A tryptophan on one helix of the target, an SH3b domain-containing protein, marked the site for this 65-residue minibinder. Around it lay charged helix residues, a loop bearing a phenylalanine, and a strand. All structures and outcomes here were predicted, and none came from measurement.

Target sequence: MPTLQDKYAELIAAASAGGTTNLQVRTQDNVLYIDGVVPTGETKDQLWNIYDKIDPDFRSADLVLNLDVSPAAPSTKFKVTTESSNLNIRKGPGTDQPIIGKAAHHSEVTLLSRYNSEWALIRSANNEEGYCSLKYLTAI

Starting binder: SSDKRMFLRAAKRAKAKAKAEGESEAEITALLYEIMFNMLRLIGSDSEETKKELVAIIEKVLAEN

Backbone model:
């Protein structure tokens, strides 16, 4: 059985070759996550064309394609604004995802891409990368 | 946007195929909504604004002959 990275290899290669910044590719629980920032809408159109070839019926449950288009994300620095605790860094977006690290209370994190209104891929002050709840992040 | 352009193209293709296969207007409508929800999951969106934009695209596609 081909891996998810094998199934989506052309898509991953095109994202890398197309100048995607902060490109992250990971597999969690049989879902491939592709996160990053593409330089133009035309670049994202190209990636959609590749996806369309792989899954023309749009029935895939094994991929998340979280690629923002620059300049859609002008602020990249955020402060951890928890009340007192450190903020969990998780392997995937959701409270059901494994905790893989912590972002310290009051520390600065870099937002690498926004997954949805609740979750974003971040890089901590300790260079750990993972998903954090946006509830506790404030743009600076 | 790229996401909306891809969705529009996928929706038009799905309607054309379903119509050629003899599916009813109700069956075509259900199919387009299914594709919309798959797209929202694929791009990780929980935005009601994005959902409203895709619904508007569905309505436009359904109104075309």
């Amino acid at each position: 059985m081909p891996t998810l990275q094998d199934k989506y290899a052309e898509l991953i290669a095109a994202a890398s070759a197309g100048g995607t910044t902060n490109l992250q590719v990971r597999t969690q629980d049989n879902v491939l996550y592709i996160d990053g920032v593409v330089p133009t809408g035309e670049t994202k159109d190209q990636l959609w064309n590749i996806y369309d070839k792989i899954d023309p019926d749009f029935r895939s449950a094994d991929l998340v394609l979280n690629l923002d288009v620059s300049p859609a994300a002008p602020s990249t620095k955020f402060k951890v604004t928890t009340e007192s605790s450190n903020l969990n860094i998780r392997k995937g977006p959701g409270t059901d995802q494994p905790i893989i690290g912590k972002a310290a209370h009051h520390s600065e994190v870099t937002l690498l891409s926004r997954y949805n209104s609740e979750w974003a891929l971040i890089r901590s002050a300790n260079n750990e990368e993972g998903y954090c709840s946006l509830k506790y992040l404030t743009a600076i | 946007s790229s996401d909306k352009r891809m969705f529009l193209r996928a929706a038009k293709r799905a309607k054309a195929k379903a119509k050629a296969e003899g599916e009813s207007e109700a069956e075509i409508t259900a199919l387009l909504y299914e594709i919309m929800f798959n797209m929202l999951r694929l791009i990780g969106s929980d935005s009601e604004e994005t959902k409203k934009e895709l619904v508007a695209i569905i309505e436009k596609v359904l109104a075309e002959n």

At the start, the binder's first helix ran along the target helix, from Gly41 past Trp48 to Asp52. Its second helix met the target's Trp48, Phe58 and the strand around Leu63. Each mutant was made from, and compared with, the best design so far, called the parent sequence. All changes were in the binder.

## Positions 9, 31 and 39

Changing arginine 9 to methionine, leucine 31 to glutamine and methionine 39 to leucine gave a mutant that ranked lower. Leu39 still rested on the target's Trp48 and Phe58, but Met9 lost the hydrogen bond to target Asn49, and Gln31 gave up a glancing contact with target Arg59. The lost bond may have mattered, though no change was tested alone.

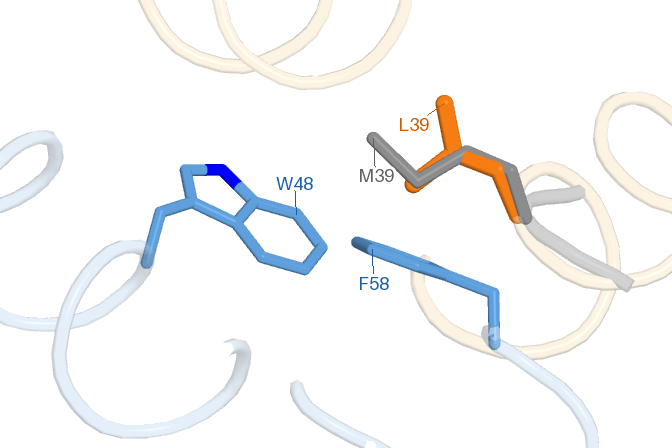
Methionine 39 to leucine beside Trp48 and Phe58, with the old side chain gray, the new one orange and target residues blue. In every panel, a dashed line is a polar contact in that particular model; the text counts only contacts that most of the models share.

## Position 10

Alanine 10 to valine, in the first helix, came out ahead in the prediction. Both side chains lay against target Phe58, and the larger valine probably covered the ring more fully. Binder Arg41 also gained a hydrogen bond to the target backbone at Leu63. Val10 joined the parent sequence.

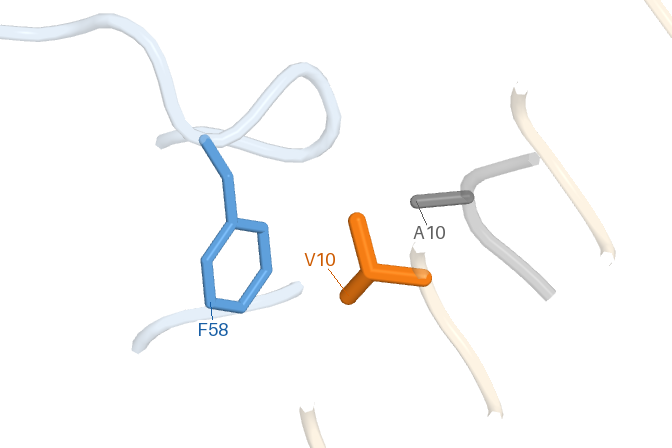
Alanine 10 to valine beside target Phe58.

## Positions 2, 3 and 42

With serine 2 to leucine, aspartate 3 to leucine and leucine 42 to phenylalanine, the mutant ranked far lower. No reliable binding arrangement emerged. In the parent, Ser2 and Asp3 had made polar bonds with the target's Asp45, Lys44 and Trp48, while Leu42 sat among its Trp48, Tyr51, Phe58 and Leu63. Lost bonds, crowding or both could have been responsible.

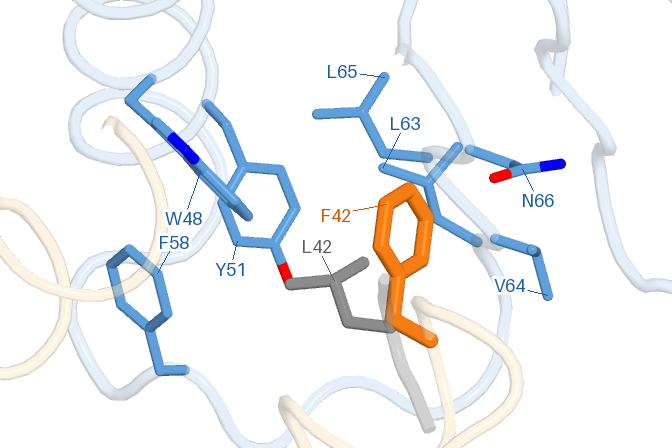
Leucine 42 to phenylalanine, overlaid on the parent's pose, with target Trp48, Tyr51, Phe58 and Leu63.

## Position 6

Methionine 6 to phenylalanine left the ranking about level. The ring kept methionine's contacts with target Trp48, Asp52 and Phe58 and also reached Tyr51, while binder Arg41 lost its bond to target Leu63. Either hydrophobic side chain seemed to suit this aromatic patch, and the parent kept Met6.

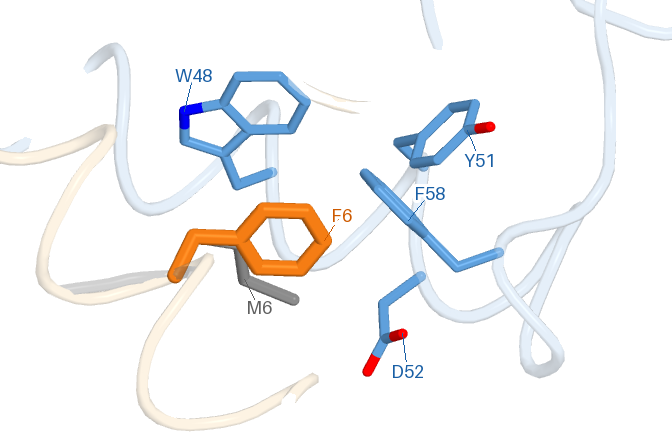
Methionine 6 to phenylalanine among target Trp48, Tyr51, Asp52 and Phe58.

## Position 9

Arginine 9 to lysine came out roughly even with the parent sequence. A hydrogen bond to target Asn49 gave way to a salt bridge with target Asp52, apparently a fair exchange. Arg9 stayed.

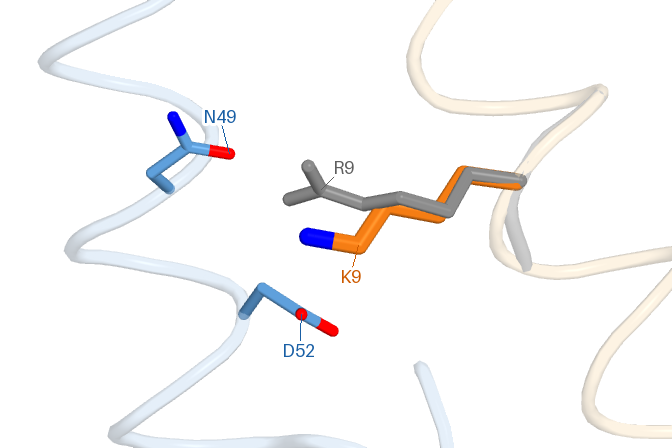
Arginine 9 to lysine near target Asn49 and Asp52, with the old binder overlaid on the new pose.

## Position 43

Isoleucine 43 to phenylalanine, at the end of the second helix, underperformed in silico. Both residues leaned on target Trp48. The ring may have fitted less comfortably, but the contacts showed no clear cause.

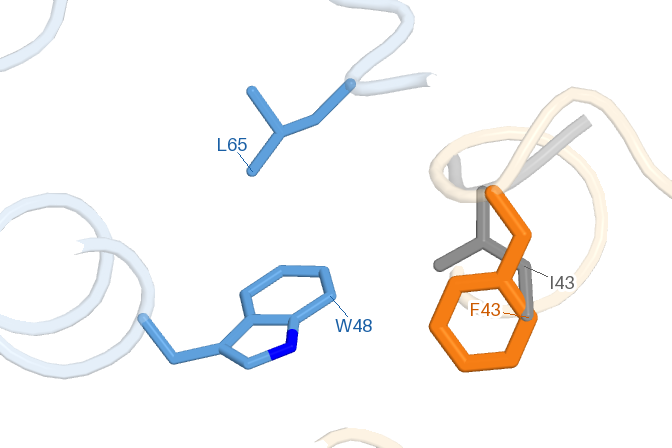
Isoleucine 43 to phenylalanine near target Trp48 and Leu65.

## Position 13

The mutant carrying arginine 13 to lysine ranked lower. Lysine preserved the salt bridge to target Asp52 but lost the hydrogen bond to the backbone of target Pro56. Arginine's broad guanidinium group can serve several partners at once, which probably let it link the target's helix and loop.

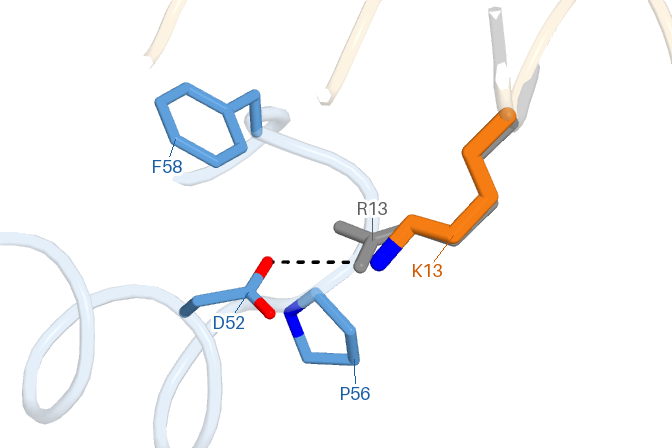
Arginine 13 to lysine with target Asp52, Pro56 and Phe58.

## Positions 9, 13 and 42

Together, arginine 9 to lysine, arginine 13 to isoleucine and leucine 42 to lysine came out far behind in the prediction. Ile13 held no lasting contact with the target. Lys42 hydrogen-bonded to the target's Tyr51 and Ser60 backbone but no longer packed against Trp48 or Leu63. Since Lys9 alone had been neutral, the likelier causes were the loss of Arg13 and a charge placed in a hydrophobic pocket.

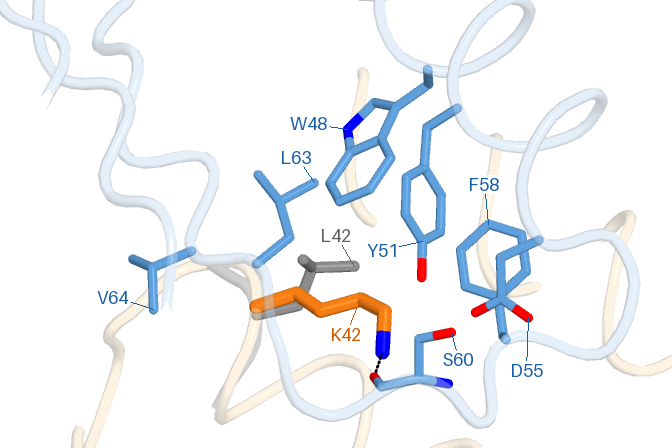
Leucine 42 to lysine among target residues including Trp48, Tyr51, Phe58, Ser60 and Leu63.

## Position 44

Glycine 44 to asparagine, in the loop after the second helix, outperformed the parent sequence in silico. Glycine had made no stable contact, whereas asparagine lay against target Val64 and Tyr115 and hydrogen-bonded to the Tyr115 backbone. Binder Asp46 also bonded to the backbone of target Ser117. The gain plausibly came from extending the interface, and Asn44 was carried forward.

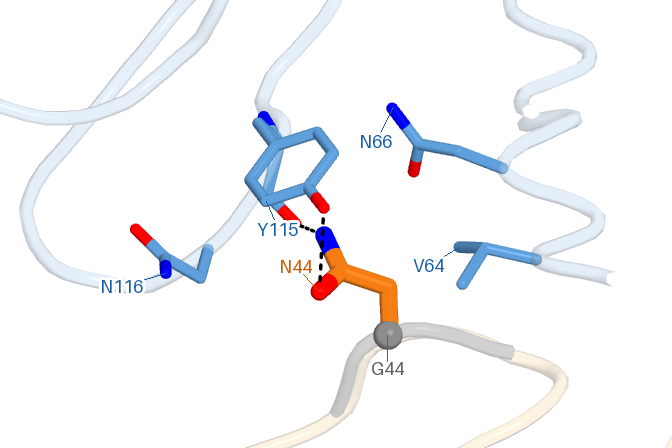
Glycine 44 to asparagine near target Val64, Asn66 and Tyr115, with the old binder overlaid on the new pose.

## Position 2

Serine 2 to lysine ranked far lower. Serine had hydrogen-bonded to both the side chain and backbone of target Asp45 and nestled against target Lys44. Lysine formed a salt bridge with Asp45 instead, and binder Asn44 lost its hold on target Tyr115. A small hydroxyl side chain seemed to fit this end of the helix better than a long, charged one.

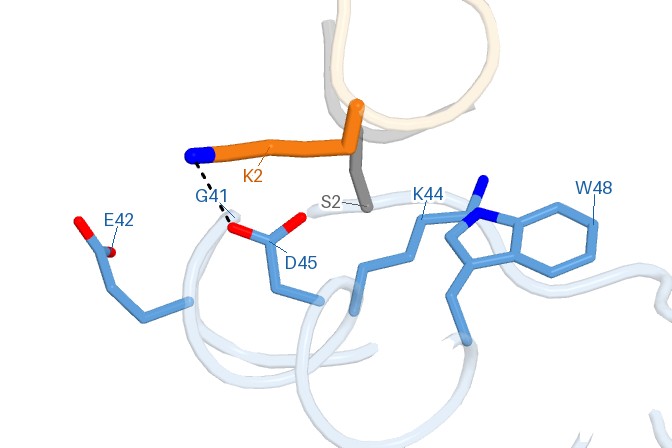
Serine 2 to lysine near target Gly41, Lys44 and Asp45.

## Positions 6, 31 and 35

A mutant combining methionine 6 to phenylalanine, leucine 31 to aspartate and isoleucine 35 to histidine ranked higher. Phe6 again reached target Tyr51. His35 settled against target Phe58 and Arg59, where isoleucine had only grazed the loop, and Asp31 made no persistent contact. The binder's Arg9 and Lys17 gained salt bridges to target Asp52 and Asp57, respectively.

Phe6 alone had been neutral in an earlier parent, so the other changes or the combination may have helped, but none could be credited separately. All three entered the parent sequence.

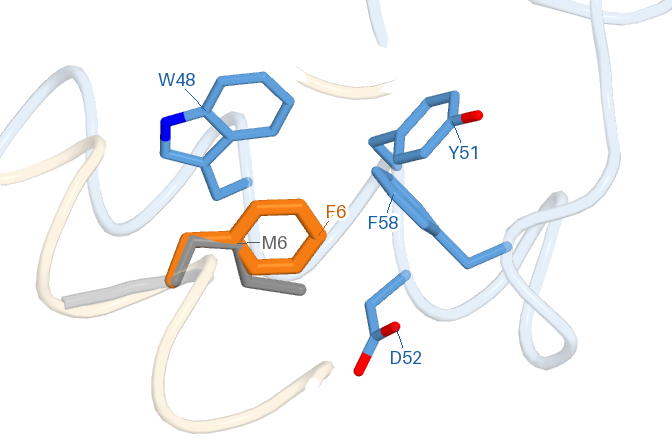
Methionine 6 to phenylalanine with target Trp48, Tyr51, Asp52 and Phe58.

## Position 42

Leucine 42 to alanine underperformed heavily in silico. The backbone hydrogen bond to target Leu65 survived, but the packing against target Trp48, Tyr51, Phe58 and Leu63 disappeared. A methyl group presumably left the pocket unfilled, and the backbone bond could not compensate.

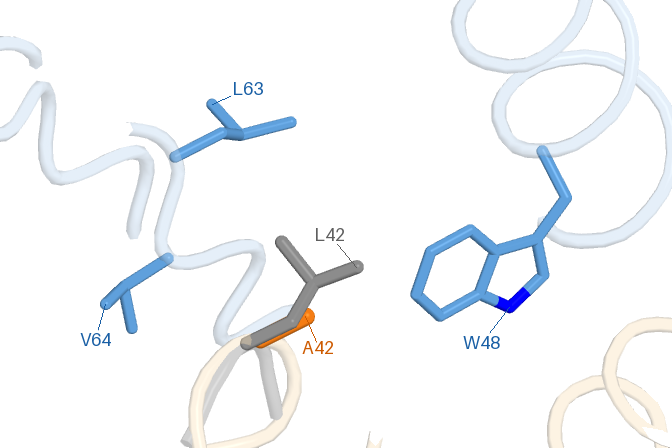
Leucine 42 to alanine near target Trp48, Leu63 and Val64, with the old binder overlaid on the new pose.

## Position 3

Aspartate 3 to tryptophan came out far behind in the prediction. Aspartate had formed a salt bridge with target Lys44 and a hydrogen bond with target Trp48. The new ring made neither and only brushed Trp48, suggesting that this position called for a carboxylate more than for aromatic bulk.

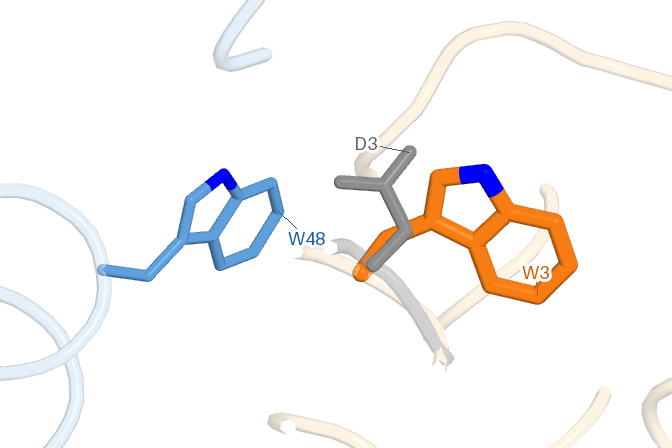
Aspartate 3 to tryptophan beside target Trp48, with the old binder overlaid on the new pose.

## Position 38

After asparagine 38 to serine, in the second helix, the design ranked far lower. Asparagine had hydrogen-bonded to the backbone of target Ser60, which serine was probably too short to reach. Binder Ser2 also lost its contacts with target Lys44 and Asp45, so the effect appeared to spread across the interface.

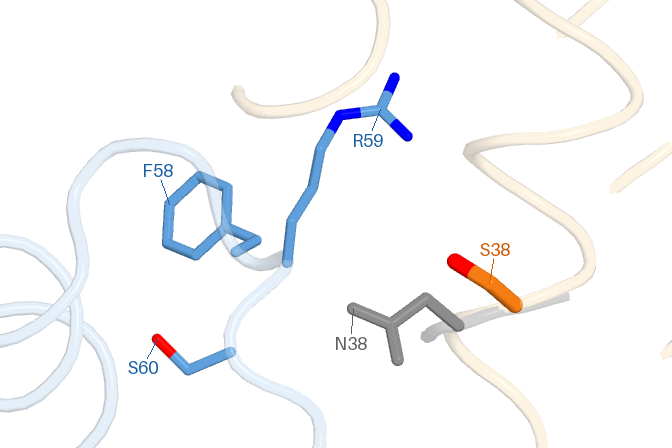
Asparagine 38 to serine beside target Phe58, Arg59 and Ser60.

## Positions 9, 35 and 39

Arginine 9 to tryptophan, histidine 35 to isoleucine and methionine 39 to tyrosine together underperformed by a wide margin in silico. Trp9 touched target Asp52 but lost arginine's polar bonds to it and to Asn49. Ile35 kept target Phe58 but not Arg59, and Tyr39 still met target Trp48 and Phe58. The binder shifted and its Ser2 came loose, perhaps because of the added bulk, though no single change could be blamed.

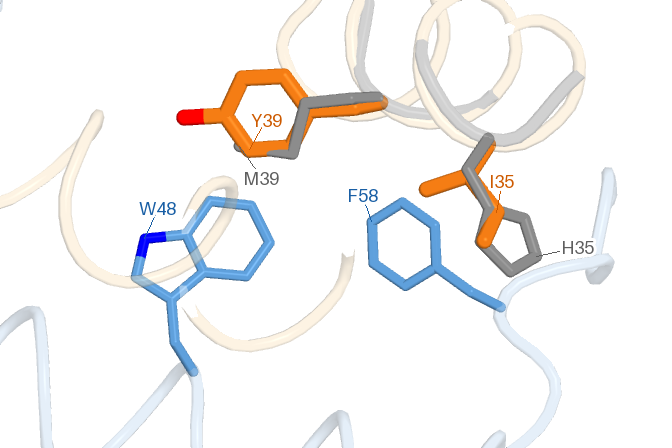
Methionine 39 to tyrosine and histidine 35 to isoleucine near target Trp48 and Phe58, with the old binder overlaid on the new pose.

## Position 41

Arginine 41 to tyrosine came out behind in the prediction. Arginine had hydrogen-bonded to the target backbone at Ser60 and Leu63, whereas tyrosine simply lay against target Ala61 and Val64. Binder Asn38 lost its Ser60 bond too. This exposed backbone seemed to favor hydrogen-bond donors over extra packing.

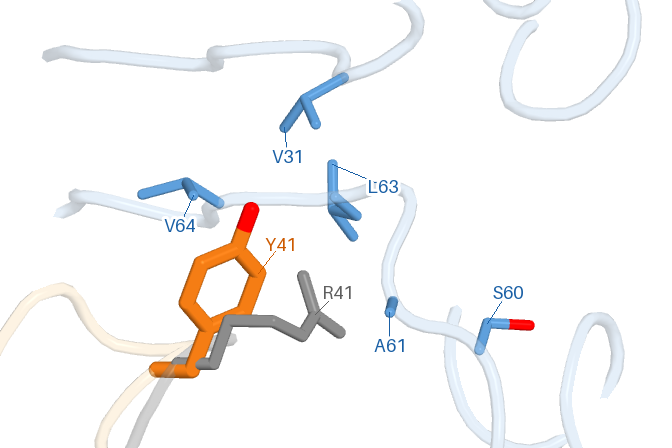
Arginine 41 to tyrosine near target Ser60, Ala61, Leu63 and Val64.

## Positions 13, 41 and 42

The combination of arginine 13 to tyrosine, arginine 41 to tyrosine and leucine 42 to methionine ranked lower. Neither tyrosine kept its arginine's polar bonds to the target. Met42 retained target Trp48, Tyr51 and the Leu65 backbone bond, but not Phe58 or Leu63. Tyr41 had already underperformed alone, so the cost of the other changes remained unclear.

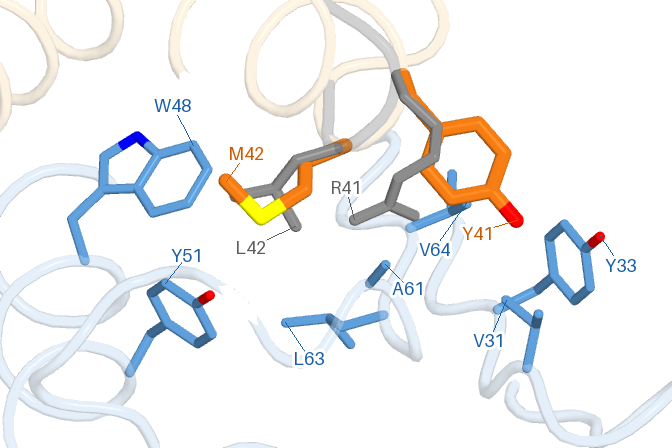
Leucine 42 to methionine and arginine 41 to tyrosine among target residues including Trp48, Tyr51, Leu63 and Val64.

## Position 34

Glutamate 34 to aspartate made no appreciable difference to the ranking. The shorter side chain lost the salt bridge with target Arg59, which suggested that this pairing contributed little. The parent kept Glu34.

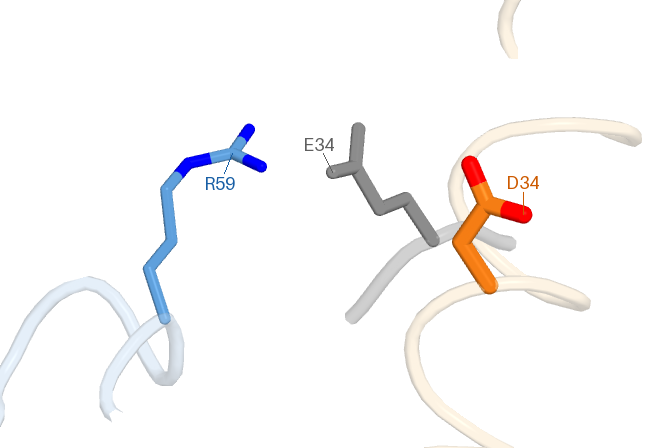
Glutamate 34 to aspartate beside target Arg59.

## The resulting binder

The best design overall came from the mutant at positions 6, 31 and 35. It carried Phe6, Val10, Asp31, His35 and Asn44, had a confidently predicted interface, and ranked far higher than the starting binder.

Final sequence: SSDKRFFLRVAKRAKAKAKAEGESEAEITADLYEHMFNMLRLINSDSEETKKELVAIIEKVLAEN

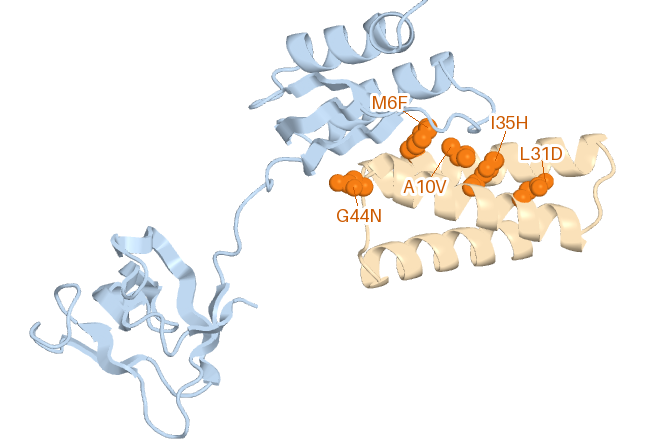
The final complex, with the target pale blue, the binder pale orange and side chains that differ from the start as orange spheres.

## What the target wanted

The predictions favored a hydrophobic center over the target's Trp48, Tyr51 and Phe58. Binder Leu42 filled the pocket there, supported by valine at 10, phenylalanine or methionine at 6, Met39 and Ile43. His35 covered the target's Phe58 and Arg59, although its own contribution was never isolated.

Around that center, the predictions favored polar side chains of the right reach. On the binder's first helix, these were Ser2 for target Asp45, Asp3 for target Lys44 and Trp48, arginine or lysine at 9, and Arg13 spanning target Asp52 and Pro56. Further along, Asn38 and Arg41 bonded to the target backbone, and Asn44 extended the interface onto target Val64 and, in the final model, Asn66. Position 34 accepted either acidic residue.

The single changes to avoid were shrinking Leu42 or Asn38, putting lysine at 2 or 13, and placing aromatic rings at 3, 41 or 43. Keeping a charge or adding a salt bridge did not guarantee a higher predicted rank when existing hydrogen bonds were lost.